The site on this bacterial ArsR family transcriptional regulator poses a problem of mixed chemistry. Its helices expose aromatic and aliphatic side chains beside charges of both signs, while the neighboring loops offer histidines, lysines and backbone groups. A binder, here a nanobody, has to cover nonpolar surface while finding partners for the polar groups it shields from water.

Target sequence: MSKEEKIMTLHPQGKAGVNILKRRYDFIKDFFLKIVQEHGTITFEKLGDMAVDQLTESFDGKVLWYIVTVKLDLEVRGIIERIPKTSPHQLRMKN

Starting nanobody: EVQLVESGGGLVQAGGSLRLSCVASGIRNNWFSLAWYRQPPGNERDWVATIPGDDEEYADSVKGRFTVSRDNAKNTLYLQMNSLEPEDTATYYCWDEFDEIWGQGTLVTVSS

Modelled complex:
């Protein structure tokens, strides 16, 4: 059994991802997808604000860094997508 | 809306230095990440350097020669390029990770 299991994230622009603790990845992913599913569509700025507000006390340190890191990973994996031509930038679940 | 404008490109001899700037407008928060990419002639865009909130990251090919920095008061990302080599010739682009928006690019030509 390993409390140190890690996952290599994906990045969209030919940059290598980062190797992070899977439990942190899973926590952020579960939060991220819950919010996107509940809203149907949401601006990334609003999702980021909600994450800071709700997770800062329970998740150590770098909430926004993990939110951006996981967002890019989920886009590359085809789990979420940007809605084209939106400003501010909006997200939804990918069908 | 976020817009990114690069400047500072030009012709320089090998061994020389240049400083590139990326002026960002429409930024709502100072916690987003900006990055430099480059596209050599006839090739794909390659990542060069990123400045996230607290750490700089560099591609192996530029470590020790390039330095990324940020002036939050001016919403400007810089790339200091030293010891330039002909293989550094490329169009250099600024990229906003948060909004996934590119700048127009600035051309750097390094002559031998």
């Amino acid at each position: 059994m390993s409390k140190e299991e890690k996952i290599m994230t994906l990045h969209p622009q030919g940059k290598a991802g980062v190797n992070i603790l899977k439990r942190r990845y899973d926590f952020i992913k579960d939060f991220f997808l819950k919010i996107v599913q509940e809203h149907g569509t949401i601006t990334f700025e609003k999702l980021g604000d909600m994450a800071v507000d709700q997770l800062t006390e329970s998740f150590d340190g770098k909430v926004l860094w993990y939110i951006v890191t996981v967002k890019l990973d989920l886009e590359v994996r085809g789990i979420i997508e940007r809605i084209p031509k939106t400003s501010p930038h909006q997200l939804r679940m990918k069908n | 809306e976020v817009q990114l404008v690069e400047s500072g490109g030009g012709l320089v001899q090998a061994g020389g230095s240049l400083r590139l700037s990326c002026v960002a407008s429409g930024i709502r928060n100072n916690w987003f990440s900006l990055a430099w990419y480059r596209q050599p002639p006839g090739n794909e865009r390659d990542w060069v350097a990123t400045i996230p909130g607290d750490d700089e990251e560099y591609a192996d090919s530029v470590k020790g020669r390039f330095t990324v920095s940020r002036d939050n008061a001016k919403n400007t990302l810089y790339l200091q390029m030293n010891s330039l080599e002909p293989e550094d010739t490329a169009t250099y682009y600024c990229w906003d990770e948060f909004d996934e928006i590119w700048g127009q690019g600035t051309l750097v030509t390094v002559s031998s």

Residues are numbered sequentially along each chain, not by an antibody scheme. All structures and outcomes come from computational prediction, and none has been confirmed by experiment.

At the start, the binder's CDR3 loop sets W95 against target H11 and Q13, hydrogen bonds to H11 through E97, rests F98 on target F44, E45 and V68, and pairs E100 with target K71. Binder R28 in CDR1 and E57 in CDR2 form salt bridges with target E45 and K15, respectively.

## Variant 1: F32Y, G53M, D99E

Binder F32 in CDR1 and G53 in CDR2 have no consistent target contact, while D99 in CDR3 makes a backbone hydrogen bond to target R82. The variant is a better predicted binder, and all three mutations carry forward. E99 keeps that bond and adds packing and hydrogen bonds with target H89, and binder E97 gains target L72. Glutamate's longer reach may help, though its effect is not isolated.

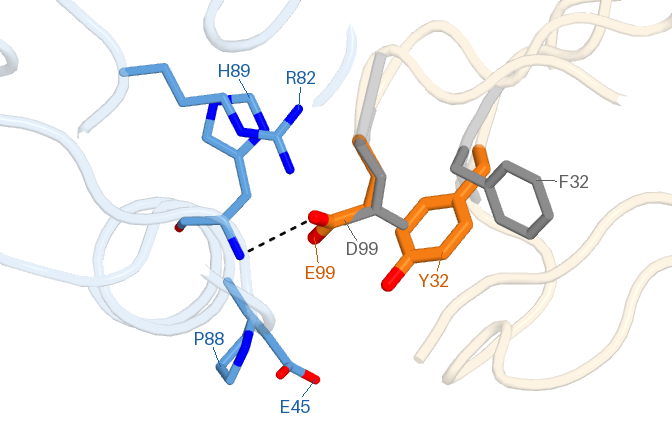
D99E and F32Y with target E45, R82, P88 and H89; old side chains are gray, new ones orange and target residues blue. Here and below, any dashes link polar atoms that lie close in one sampled model; some don't hold up in repeat predictions, and the text doesn't count them.

## Variant 2: P52L

Binder P52, in CDR2, makes no lasting contact with the target. With leucine here, predicted binding is essentially unchanged, and the mutation is not kept. L52 lies against target W65 and V68, and binder M53 also reaches W65, but this added nonpolar contact brings no evident gain.

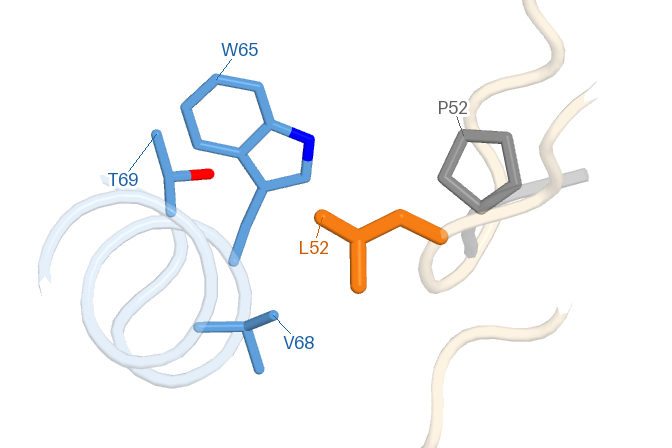
P52L beside target W65, V68 and T69.

## Variant 3: T50A, D54T, E97R

In CDR2, T50 grazes target K15 and D54 forms a salt bridge with target K62. Binder E97 hydrogen bonds to target H11 and touches V68 and L72. The result is a far poorer predicted binder, with no reliable placement on the target. The lost salt bridge and the charge reversal at 97 are both plausible causes.

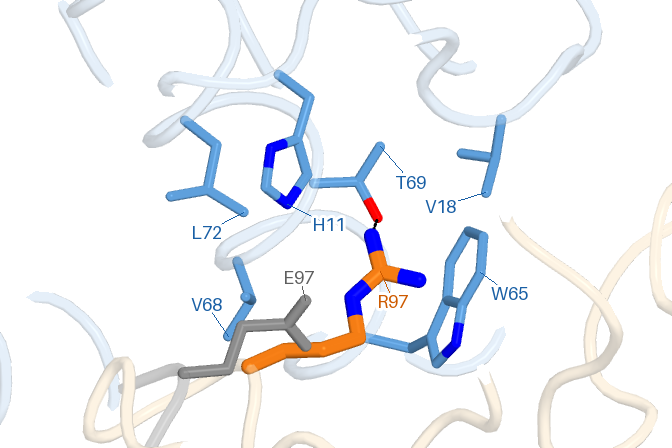
E97R among target H11, W65, V68 and L72.

## Variant 4: D55T, E97S

Binder D55 in CDR2 has no regular partner, whereas E97 spans target H11, V68 and L72. This variant is a much poorer predicted binder than the best design so far, and its position is uncertain. Serine is probably too short to preserve the bond to H11, although D55T may contribute.

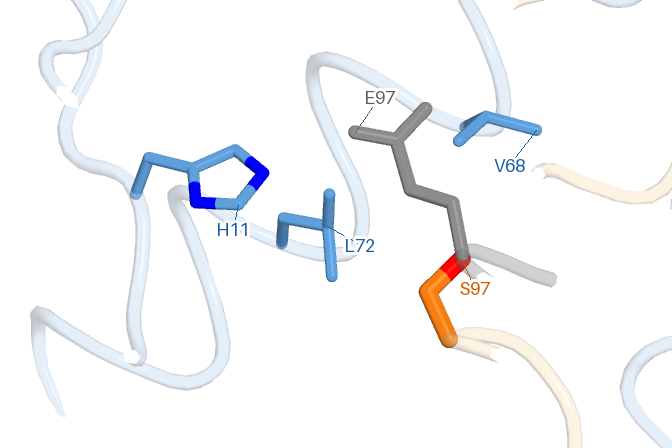
E97S with target H11, V68 and L72.

## Variant 5: R28D, F98L, E100Q

Binder R28 pairs with target E45 and D49, and F98 covers target F44, E45 and V68. Binder E100 pairs with target K71 and touches L72 and H89, close to the like charge of E75. Mutating all three gives a far poorer predicted binder. No dependable complex emerges, perhaps because salt bridges disappear from two loops at once.

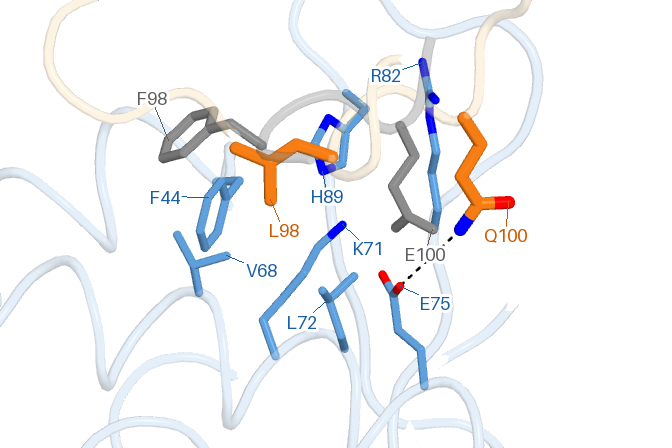
F98L and E100Q with target F44, V68, K71 and E75.

## Variant 6: R28D, E100S

These mutations replace the binder's partners for target E45, D49 and K71 while leaving F98 intact. The variant is a far poorer predicted binder and cannot be placed with confidence. The two charge changes thus suffice for a large loss, though their shares are unknown.

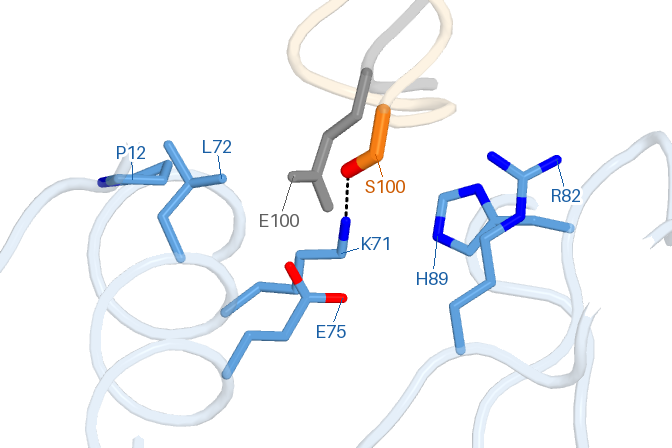
E100S near target K71, L72, E75 and H89.

## Variant 7: R28H, F98A, E100Q

Histidine replaces the arginine facing target E45 and D49, alanine the ring on target F44 and V68, and glutamine the acid facing target K71. A much poorer predicted binder results, without a settled orientation. Weaker charge pairing and reduced nonpolar cover could both contribute.

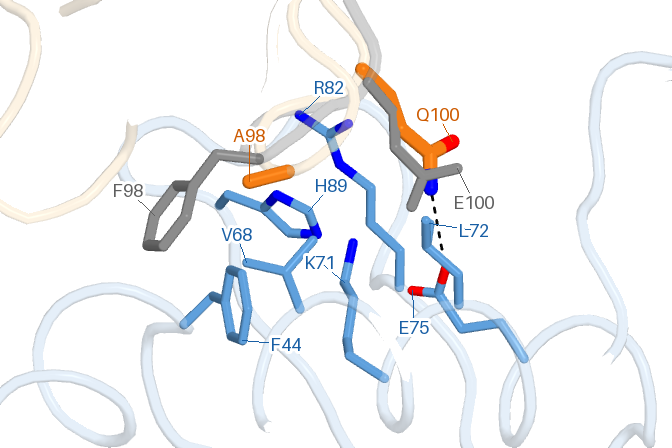
E100Q and F98A with target F44, V68, K71 and L72.

## Variant 8: R28S, Y32L, D54V

Binder R28 pairs with target E45 and D49, and binder D54 with target K62; Y32 has no stable contact. The combination is a far poorer predicted binder, with no trustworthy pose. Removing these salt bridges may explain it, though Y32L could also alter the shape of CDR1.

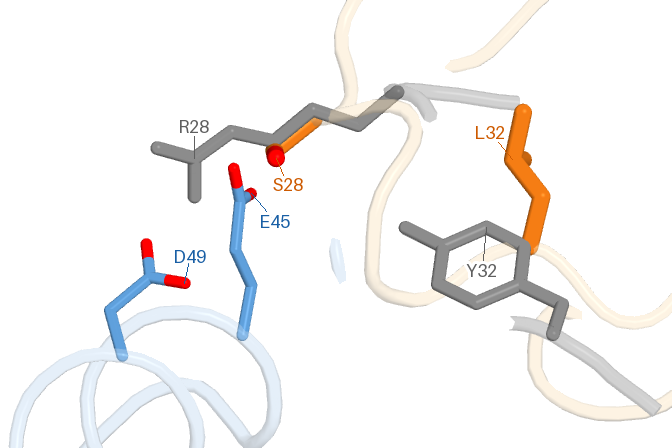
R28S and Y32L with target E45 and D49.

## Variant 9: W95L, E97S

Both binder residues meet target H11: W95 lies against it and Q13, and E97 hydrogen bonds to it. Shortening both makes a much poorer predicted binder. The pose is unresolved, but a reasonable inference is that H11 is left without an adequate partner.

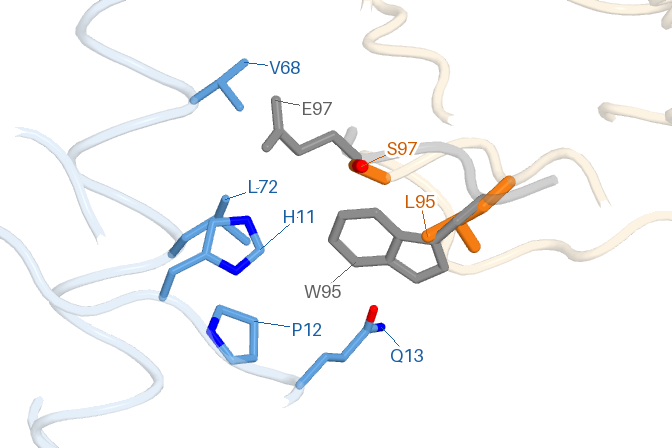
E97S and W95L with target H11, P12, Q13 and L72.

## Variant 10: W95Y

A smaller aromatic ring replaces the tryptophan lying on target H11 and Q13. The variant is a poorer predicted binder. Y95 retains Q13 but loses H11, while binder E97 gains a salt bridge to target K15 and F98 a backbone hydrogen bond to target H89. The broader indole appears to cover this target loop better.

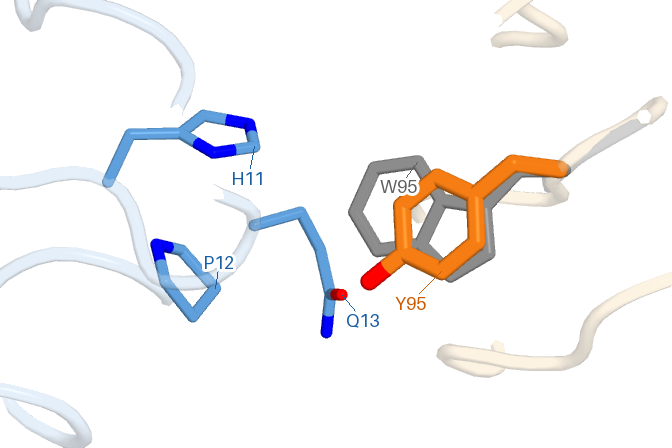
W95Y against target H11, P12 and Q13.

## Variant 11: E97N

Binder E97, in contact with target H11, V68 and L72, becomes a shorter, neutral amide. This alone yields a far poorer predicted binder with no well-defined pose. In this design, glutamate's reach or charge seems necessary for engaging H11.

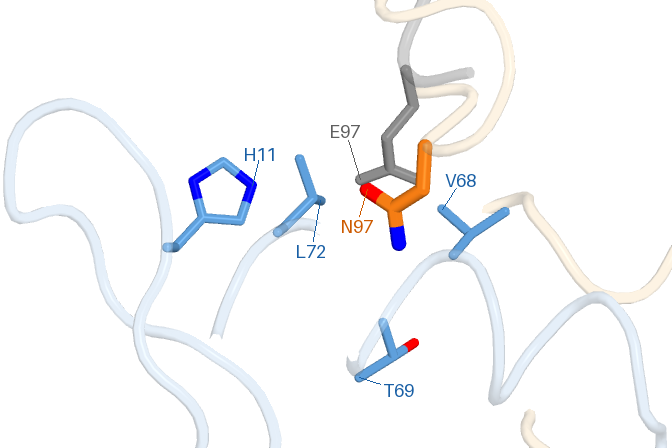
E97N among target H11, V68, T69 and L72.

## Variant 12: E100K

Binder E100 lies near both charges, paired with target K71 and close to target E75. Lysine makes a far poorer predicted binder, whose placement is unreliable. Pairing with K71 probably matters more than relieving repulsion from E75.

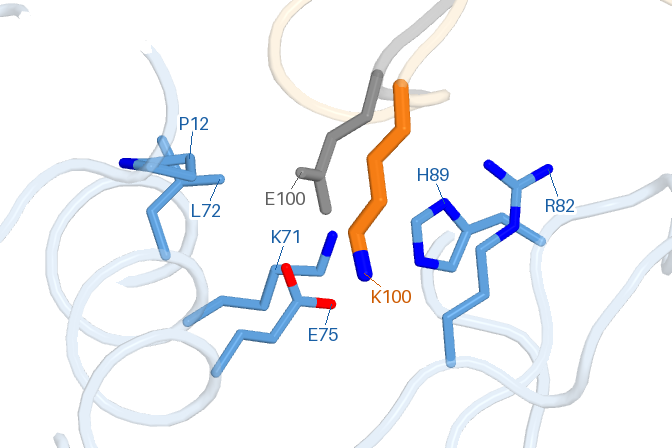
E100K, laid onto the earlier design's pose, with target K71, E75 and R82.

## Variant 13: R28F

An uncharged ring replaces the arginine that pairs with target E45 and D49. The outcome is a poorer predicted binder. F28 finds no consistent contact, so the salt bridges appear to be lost without compensation.

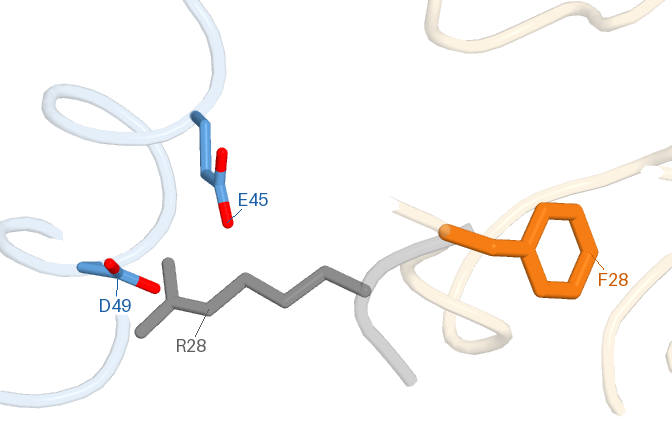
R28F near target E45 and D49.

## Variant 14: R28G, F98I

The binder gives up the side chain facing target E45 and D49, and exchanges the ring on target F44, E45 and V68 for a branched chain. It becomes a much poorer predicted binder with no clear docking position. Lost charge pairing, glycine's flexibility or isoleucine's shape could each be involved.

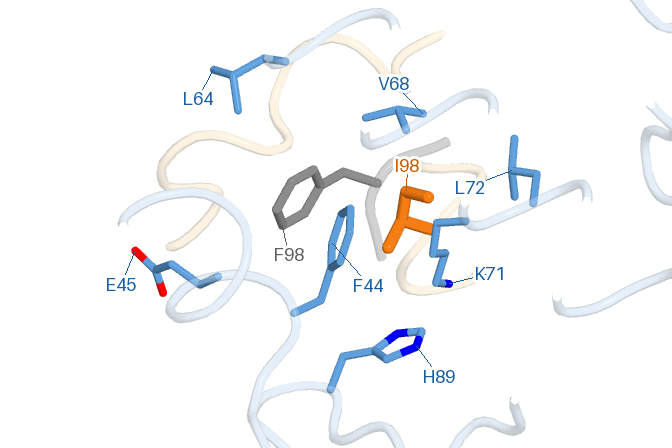
F98I among target F44, E45, V68 and L72.

## Variant 15: S33E, P52L, F98L

Binder S33 in CDR1 and P52 in CDR2 lack steady partners, while F98 rests on target F44, E45 and V68. This is a better predicted binder, and it replaces variant 1 as the best design so far.

The pose shifts. E33 hydrogen bonds to target H11, L52 covers target W65 and V68, and L98 keeps F44 and V68 while making backbone hydrogen bonds to target R82 and H89. Binder W31 spreads onto target F44, E45 and V68. Meanwhile, H11 loses its bond from binder E97 and its packing with W95, suggesting that E33 takes over their role. P52L alone made no difference, so the gain likely needs at least one of its companions.

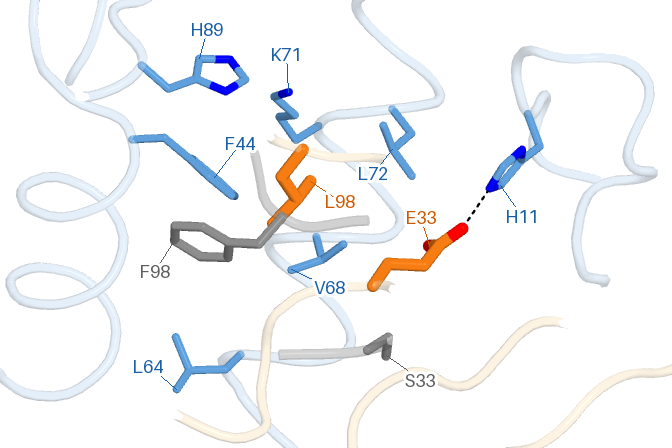
F98L and S33E with target H11, F44, V68 and H89.

## Variant 16: E33S, L52F, L98F

Binder E33, on target H11, and L98, on target F44 and V68, revert to their original residues. L52, on target W65 and V68, grows into a ring. The variant is a poorer predicted binder. In a shifted pose, S33 has no regular contact, F52 touches target L64 and W65, and binder positions 31, 52 and 98 all leave V68. Losing that cover and the E33 bond may outweigh a new salt bridge between binder D55 and target K62.

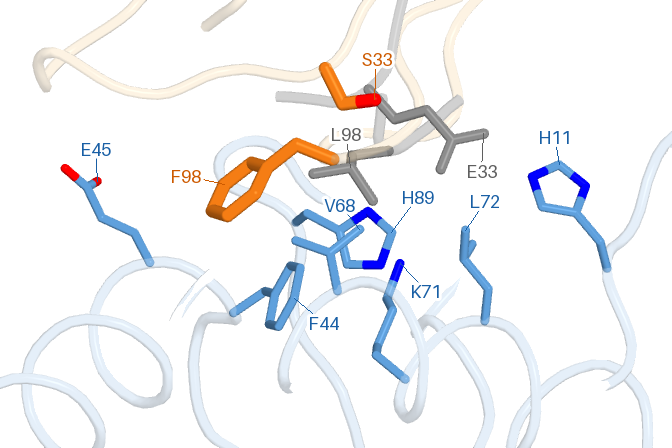
L98F and E33S with target H11, F44, E45 and V68.

## Variant 17: E97S

Binder E97 now touches target H11 and L72 without a hydrogen bond. Serine gives a better predicted binder and is kept. S97 still touches L72, which binder L98 also reaches while losing its backbone bond to target R82.

The same mutation accompanied large losses in variants 4 and 9. The likely difference is that E33 now serves H11, making a second nearby carboxylate redundant and perhaps costly to bury.

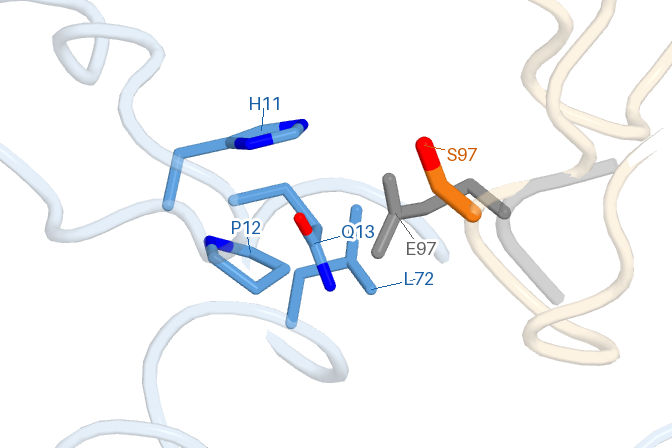
E97S with target H11, P12, Q13 and L72.

## Variant 18: R28D, W31K

In CDR1, R28 forms a salt bridge with target E45, and W31 covers target F44, E45, L64 and V68. The pair of mutations produces a better predicted binder, and both carry forward.

D28 only brushes E45, and K31 retains just L64. Binder Y32 moves onto F44 and V68 as L98 leaves them, and M53 reaches target K62. Removing the indole may make room for the tyrosine, and lysine may suit the nearby acids, but the contacts do not fully explain the gain.

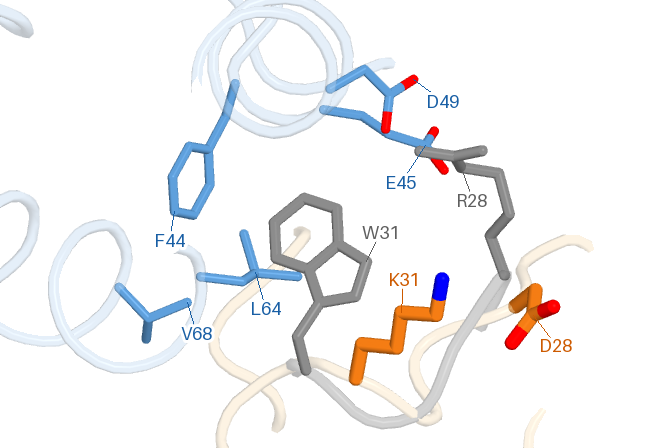
W31K and R28D with target F44, E45, D49 and L64.

## Variant 19: D55V, E99D

Binder D55 hydrogen bonds to target W65. Binder E99 forms a salt bridge with target R82, hydrogen bonds to S87 and the H89 backbone, and lies against P88. The variant is a far poorer predicted binder and is set aside.

The pose shifts, with V55 touching W65 and D99 left with only a hydrogen bond to H89. Binder Y32 leaves target F44 and V68, although K31 gains a salt bridge to target D49. Aspartate probably cannot span the glutamate's network, consistent with variant 1, but D55V may share the responsibility.

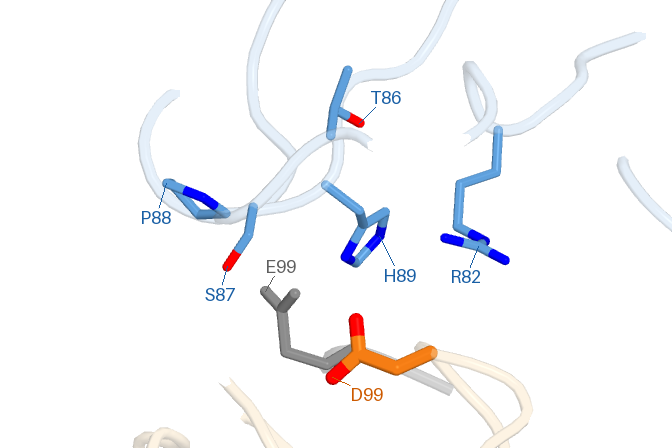
E99D with target R82, S87, P88 and H89.

## The resulting interface

The best design overall is variant 18, a far better predicted binder than the start. It carries R28D, W31K, F32Y, S33E, P52L, G53M, E97S, F98L and D99E.

Final sequence: EVQLVESGGGLVQAGGSLRLSCVASGIDNNKYELAWYRQPPGNERDWVATILMDDEEYADSVKGRFTVSRDNAKNTLYLQMNSLEPEDTATYYCWDSLEEIWGQGTLVTVSS

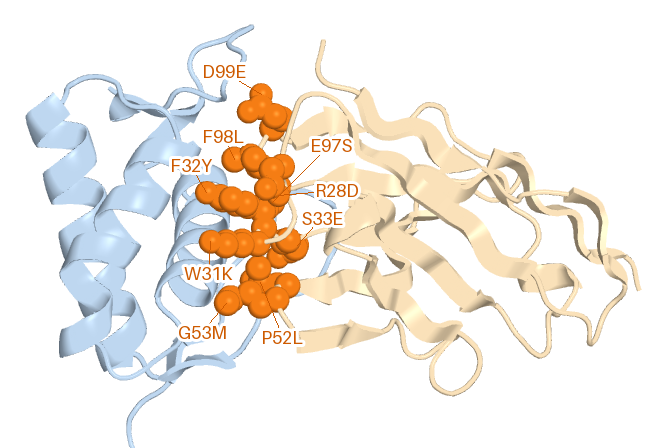
The final complex, with the target pale blue, the binder pale orange and side chains that differ from the start as orange spheres.

The predictions favor well-placed acids around a nonpolar patch. Binder E99 reaches target R82 and the loop from S87 to H89, E100 pairs with target K71, and E57 pairs with target K15. Target H11 appears to want a glutamate partner, from binder position 97 or 33; once 33 supplies it, serine is preferred at 97.

On the helices, the favored design covers target F44, L64, W65 and V68 with aromatic and aliphatic side chains from binder Y32, L52 and M53. Tryptophan is preferred at 95, against target H11 and Q13, with framework Y37 and W102 also meeting Q13.

The predictions argue against a positive charge at 100, a smaller ring at 95, leaving target H11 unpartnered and, less certainly, shortening the acid at 99. Binder R28 and F98 are replaceable only in some combinations, so changes there are best judged together with their neighbors and judged again whenever the pose shifts.